The site on this target, the Norphogenetic protein from Alphaproteobacteria, poses a mixed chemical problem. Nonpolar side chains on its strands and a helix lie beside loops that present charged groups and exposed backbone. A binder has to cover the first kind of surface while giving the second polar partners in place of water.

Target sequence: MIVASGPSAGGVPIEMARGRAKVIAINNSWELAPWADILFACDAKWWDRHQGCPDFEGLKLCIEKPACKRWGVGHVTCMKPDDRFFHEPKGTVGWGGNSGFHCLNLGVQFGVKRILLVGYDMHIKNGLHWHGSHLSGLNNPTAGNAERWRKSLDAAHKEIAKTGVEVLNCSPISALQKYPKAVFEDVI

Starting minibinder, 67 residues: MSEEERRYRVTLVGAKGEVGELRFVKVGNRVRFESADEEAKKLSSPRQLRLYKEILRDHPEFFEEIE

All structures and outcomes here are computed, and none has been checked by experiment.

At the start, the binder's first strand lies against target Trp71 and Gly72, its second helix runs past target Glu57 and Leu59, and the following loop reaches target Phe110. Each variant is made from the template, meaning the best design so far, and every substitution is in the binder.

Phe62 to Val appears to compromise predicted binding severely. In the template, this loop residue rests among target Leu59, Leu61, Val76, Leu106 and Phe110, whereas the variant cannot be placed reliably on the target. Valine is also nonpolar, but it is probably too short to span the patch that the ring covers. Phe62 stays.

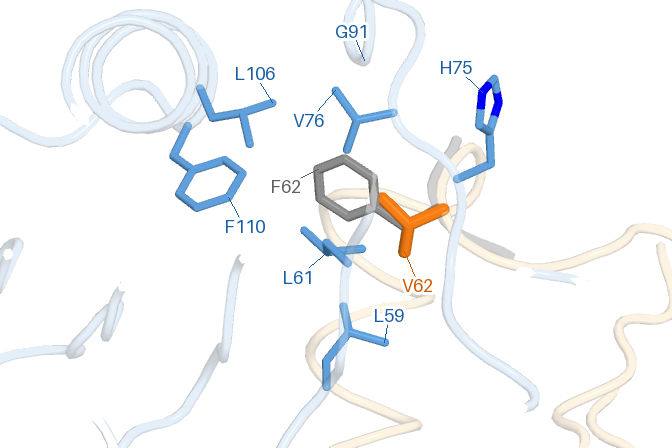
Phe62 to Val, laid onto the template's pose, with the old side chain in gray, the new one in orange and target Leu59, Leu61, Val76, Leu106 and Phe110 in blue. Here and below, any dashes link polar atoms that lie close in one sampled model; a bond that most other predictions lack is treated as absent in the text.

With Asp58 to Ala in place, the binder is predicted to underperform the template. Asp58, in the second helix, only grazes target Lys90, and the alanine variant has no well-defined bound position. So small a contact does not explain the loss, though a longer-range attraction to the lysine may contribute.

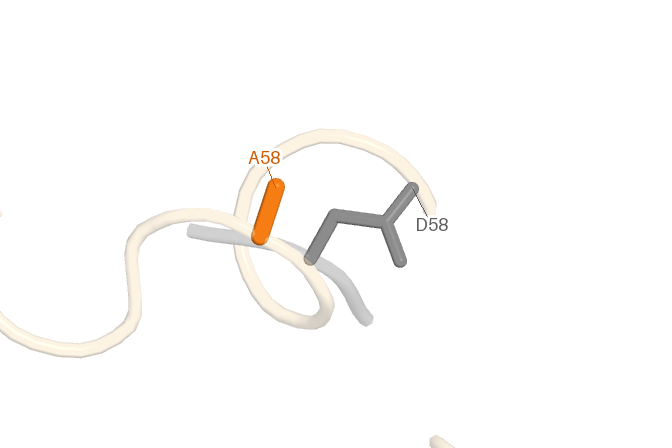
Asp58 to Ala, with no target residue near enough to be drawn.

For Ile55 to Phe together with Phe63 to Val, the computed result is a loss in binding relative to the template. Both original residues touch target Leu59. Phe55 keeps that contact, but Val63 finds no steady partner. Binder Phe62 also trades target Leu59 for Gly91, and binder Leu51 leaves target Asp37 and Gly58. The nonpolar face seems to shift, and either substitution could be responsible.

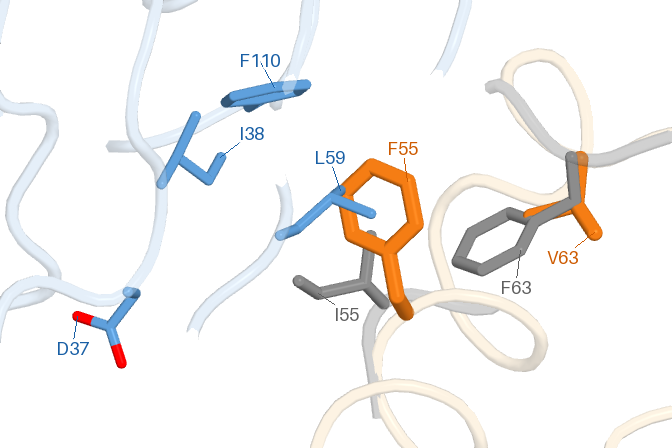
Ile55 to Phe and Phe63 to Val, with target Asp37, Ile38, Leu59 and Phe110.

Arg47 to Val is predicted to weaken binding greatly. From the second helix, Arg47 donates a hydrogen bond to the backbone of target Trp35 and forms a salt bridge with target Glu57. Valine can do neither, and no convincing complex emerges. This template seems to depend on the arginine to secure the polar part of the site.

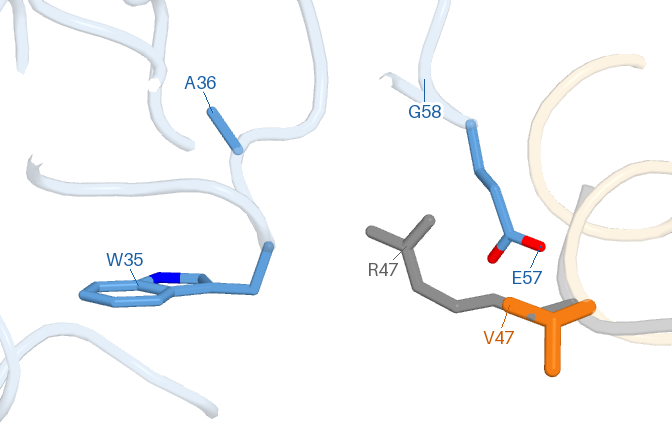
Arg47 to Val, laid onto the template's pose, with target Trp35, Ala36, Glu57 and Gly58.

With Gly14 to Ile, the modelled binder falls far short of the template. Gly14, in the first strand, just brushes target Pro54, and the variant's placement is uncertain. The contacts say little about why. A branched side chain may crowd the binder's own fold or disfavor a backbone shape that glycine allows.

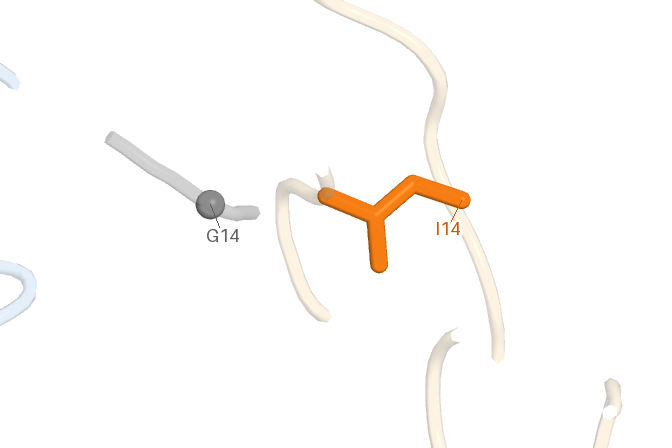
Gly14 to Ile, laid onto the template's pose, with no target residue close enough to show.

For the Phe63 to Ile variant, the result is a large loss in predicted binding. The loop residue Phe63 lies against target Leu59, and with isoleucine the binder no longer settles into a clear position. Nonpolar character alone is apparently insufficient, which suggests that the ring's reach or flat shape matters.

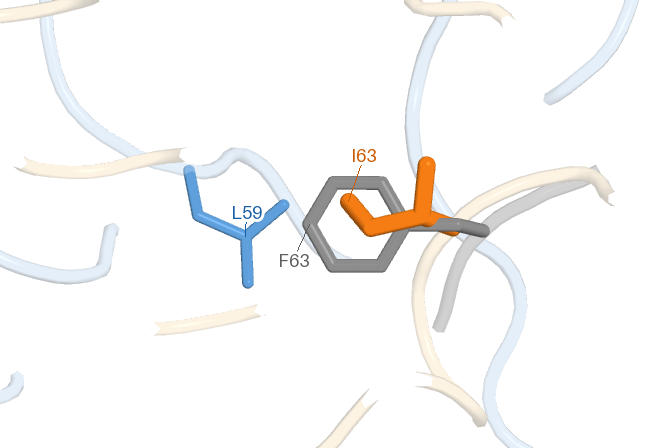
Phe63 to Ile, with target Leu59.

Gly14 to Tyr combined with His59 to Ile appears to cut predicted binding sharply. Gly14 skims target Pro54 and the loop residue His59 leans on target Phe110, but the variant gives no dependable structure for comparison. The result fits a dislike of bulk at position 14, although the loss of the histidine ring cannot be assessed separately.

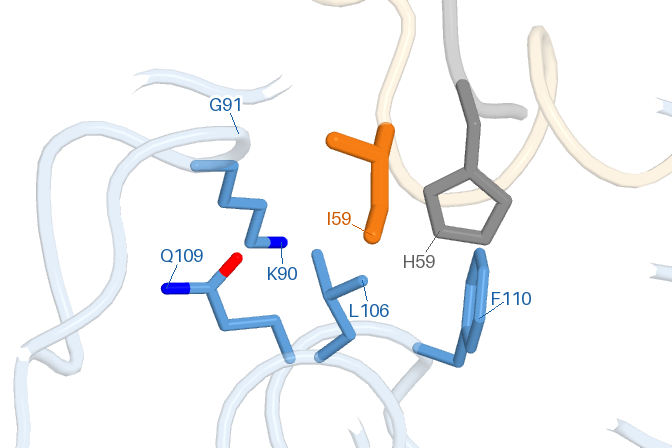
His59 to Ile, with target Lys90, Gly91, Leu106, Gln109 and Phe110.

With Gln48 to Ser and Phe63 to Asp in place, the binder is expected to underperform the template by a wide margin. Gln48, in the second helix, hydrogen-bonds to the backbone of target Glu57, and Phe63 covers target Leu59. The variant lacks a credible bound arrangement. Serine may be too short for the hydrogen bond, and aspartate would bring a charge to a nonpolar surface, so both could contribute.

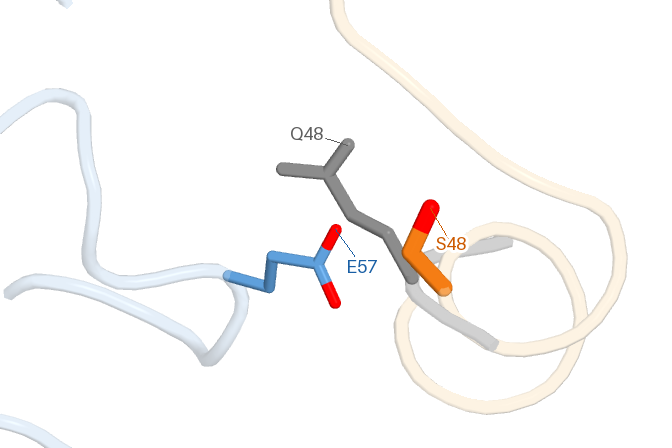
Gln48 to Ser, laid onto the template's pose, with target Glu57.

For Gln48 to Arg, computed binding shows a gain over the template. Arginine keeps the hydrogen bond to the backbone of target Glu57, adds one to the backbone of target Phe56, and lies along Glu57. Its length and multiple donors plausibly suit this loop well enough to outweigh the nearby positive charge of target Lys60. The Arg48 variant becomes the template.

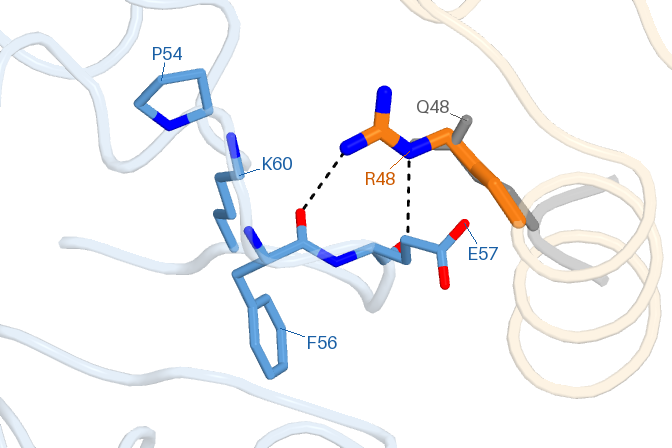
Gln48 to Arg, with target Pro54, Phe56, Glu57 and Lys60.

Ala15 to Arg paired with Arg47 to Val appears neutral for predicted binding. Ala15, in a loop, scarcely reaches target Gln51 and Pro54, whereas Arg15 rests on Pro54 and forms a salt bridge with target Asp55. Val47 still touches target Glu57 but gives up the salt bridge and the hydrogen bond to target Trp35. Valine here was very costly earlier, so Arg15, the Arg48 now in the template, or both may compensate. Neither substitution is kept.

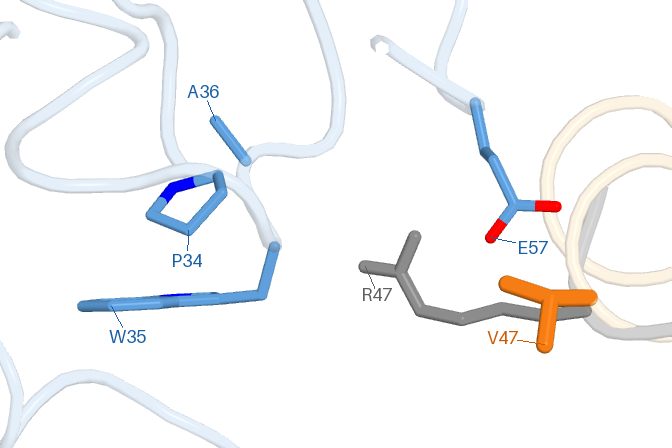
Arg47 to Val, with target Pro34, Trp35, Ala36 and Glu57.

With Leu51 to Tyr, the binder is predicted to do far worse than the template. Leu51, in the second helix, sits lightly against target Ala36, Asp37, Glu57 and Gly58, and the tyrosine variant has no reliable docked position. The space between these target loops is probably too tight for a large, rigid ring.

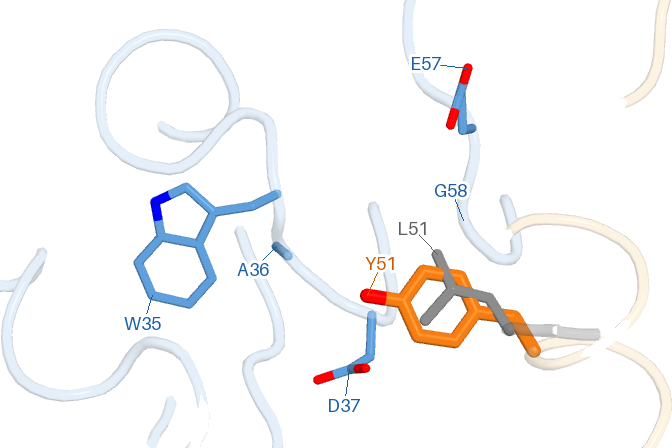
Leu51 to Tyr, with target Trp35, Ala36, Asp37, Glu57 and Gly58.

For the Val19 to Arg variant, the modelled result is a gain in binding. Val19, in the second strand, makes no lasting contact, while arginine reaches the backbone of target Lys69 and Arg70 and hydrogen-bonds to both. Carbonyls near the end of a helix often lack partners, which may explain why a positive side chain suits a spot beside basic residues. Arg19 joins Arg48 in the template.

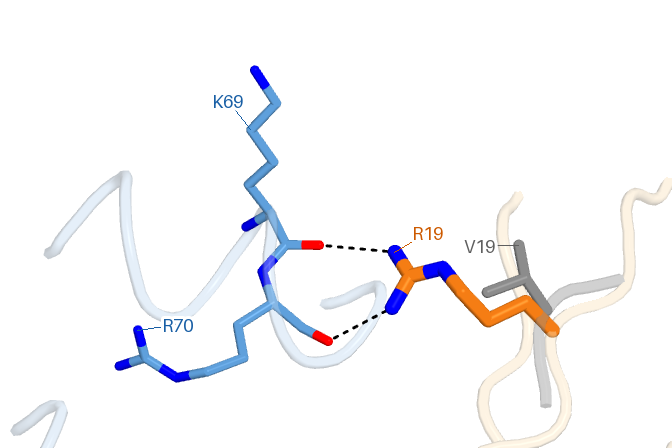
Val19 to Arg, with target Lys69 and Arg70.

Ala15 to Lys together with Tyr52 to Val appears to compromise computed binding. Lys15 keeps the contact with target Pro54 and adds a salt bridge to target Asp55. In the second helix, Tyr52 covers target Gly58 and Leu59 and hydrogen-bonds to the Gly58 backbone. Valine retains none of this, and binder Leu51 also loses Gly58. The missing tyrosine is the likelier cause, though it is not isolated. The template is unchanged.

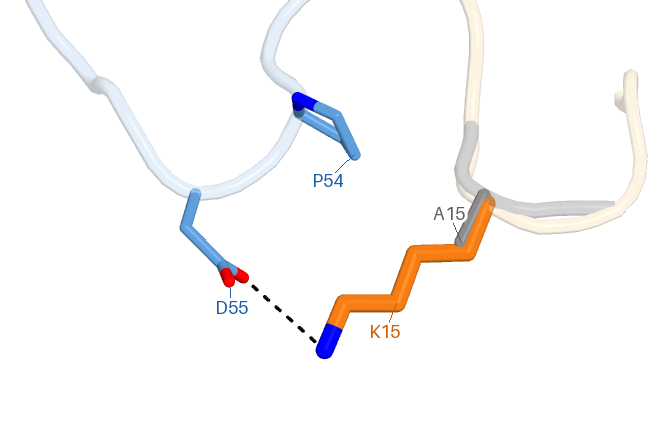
Ala15 to Lys, with target Pro54 and Asp55.

With Ala15 to Lys and Leu51 to Ile in place, the binder is predicted to outperform the template. Lys15 again touches target Pro54 and pairs with target Asp55. Ile51 keeps leucine's contact with target Gly58 but drops the one with Asp37. Elsewhere, binder Arg47 now lies against target Trp35, and binder Ile55 reaches target Ile38. The gain may come from the salt bridge, a better-seated helix or both, and the two substitutions are carried forward together.

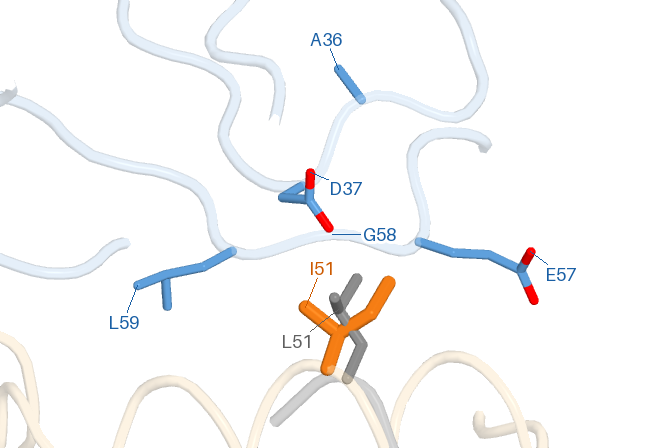
Leu51 to Ile, with target Ala36, Asp37, Glu57, Gly58 and Leu59.

For Val13 to Arg, the outcome is a large loss in predicted binding. Val13, in the first strand, sits against target Trp71. Arginine preserves that contact and adds a hydrogen bond to the backbone of target Arg70, but binder Arg19 loses its bonds to target Lys69 and Arg70. The binder's two arginines probably repel each other or compete for the same backbone.

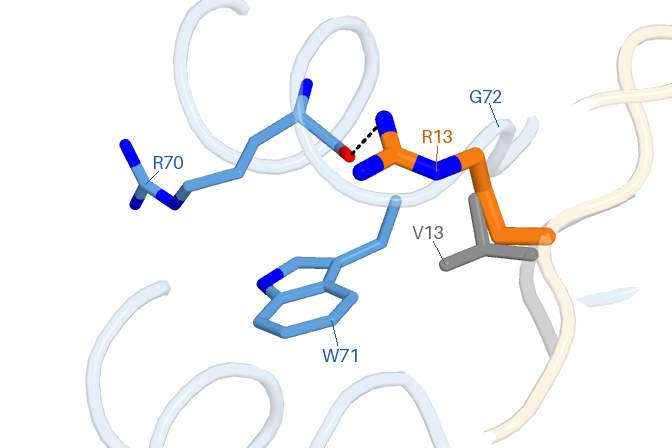
Val13 to Arg, with target Arg70, Trp71 and Gly72.

Asn29 to Asp appears to leave modelled binding about the same. Neither residue at this loop position has a steady contact with the target, so the added charge presumably has little to act on. The template keeps Asn29.

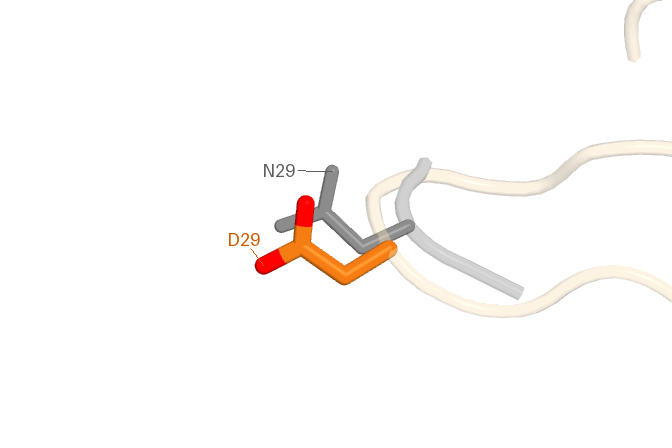
Asn29 to Asp, with no target residue within drawing distance.

With Val13 to Arg and Glu61 to Pro, the binder is computed to fall far below the template. Val13 normally meets target Trp71, and the loop residue Glu61 rests on target Lys90 and Gly91, but no trustworthy complex is obtained for the variant. Arg13 is already very costly alone, so any further effect of proline restricting the loop remains unresolved.

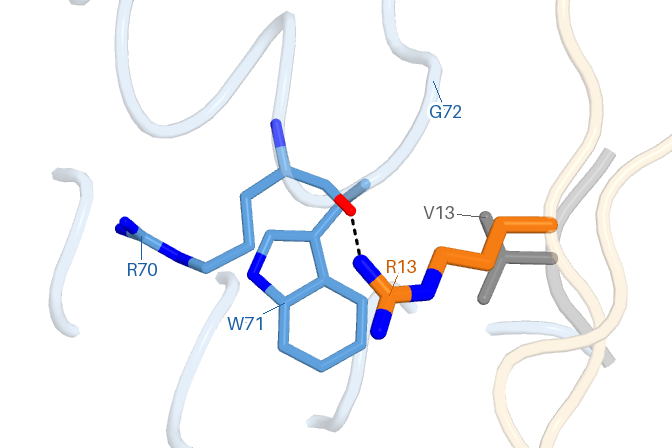
Val13 to Arg in the variant that also carries Pro61, with target Arg70, Trp71 and Gly72.

The best design overall carries Ala15 to Lys, Val19 to Arg, Gln48 to Arg and Leu51 to Ile. It is predicted to bind far better than the start, and its interface is modelled with confidence.

Final sequence: MSEEERRYRVTLVGKKGERGELRFVKVGNRVRFESADEEAKKLSSPRRLRIYKEILRDHPEFFEEIE

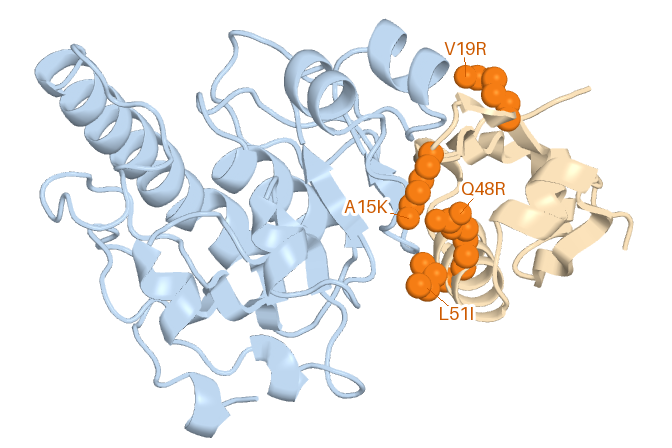
The whole final complex, with the target in pale blue, the binder in pale orange and the side chains that differ from the start as orange spheres.

The predictions favor a binder that covers the target's nonpolar patch with aromatic rings: Phe62 among target Leu59, Leu61, Val76, Leu106 and Phe110, with Phe63 and probably Tyr52 supporting it at Leu59. Aliphatic residues at binder positions 51 and 55, both isoleucine in the best design, complete this face.

Around the patch, they favor long, positively charged side chains that reach backbone or acidic groups. Binder Arg47 and Arg48 engage target Trp35, Phe56 and Glu57, and binder Arg19 engages the backbone of target Lys69 and Arg70. Binder Lys15 pairs with target Asp55, although its benefit is seen only in combination.

The predictions argue against shrinking the rings at binder positions 62 and 63, adding bulk at Gly14, putting tyrosine at 51 or replacing Asp58 with alanine. They also disfavor removing Arg47 without other polar support, and placing arginine at 13, where a small nonpolar residue meets target Trp71 and leaves binder Arg19 undisturbed.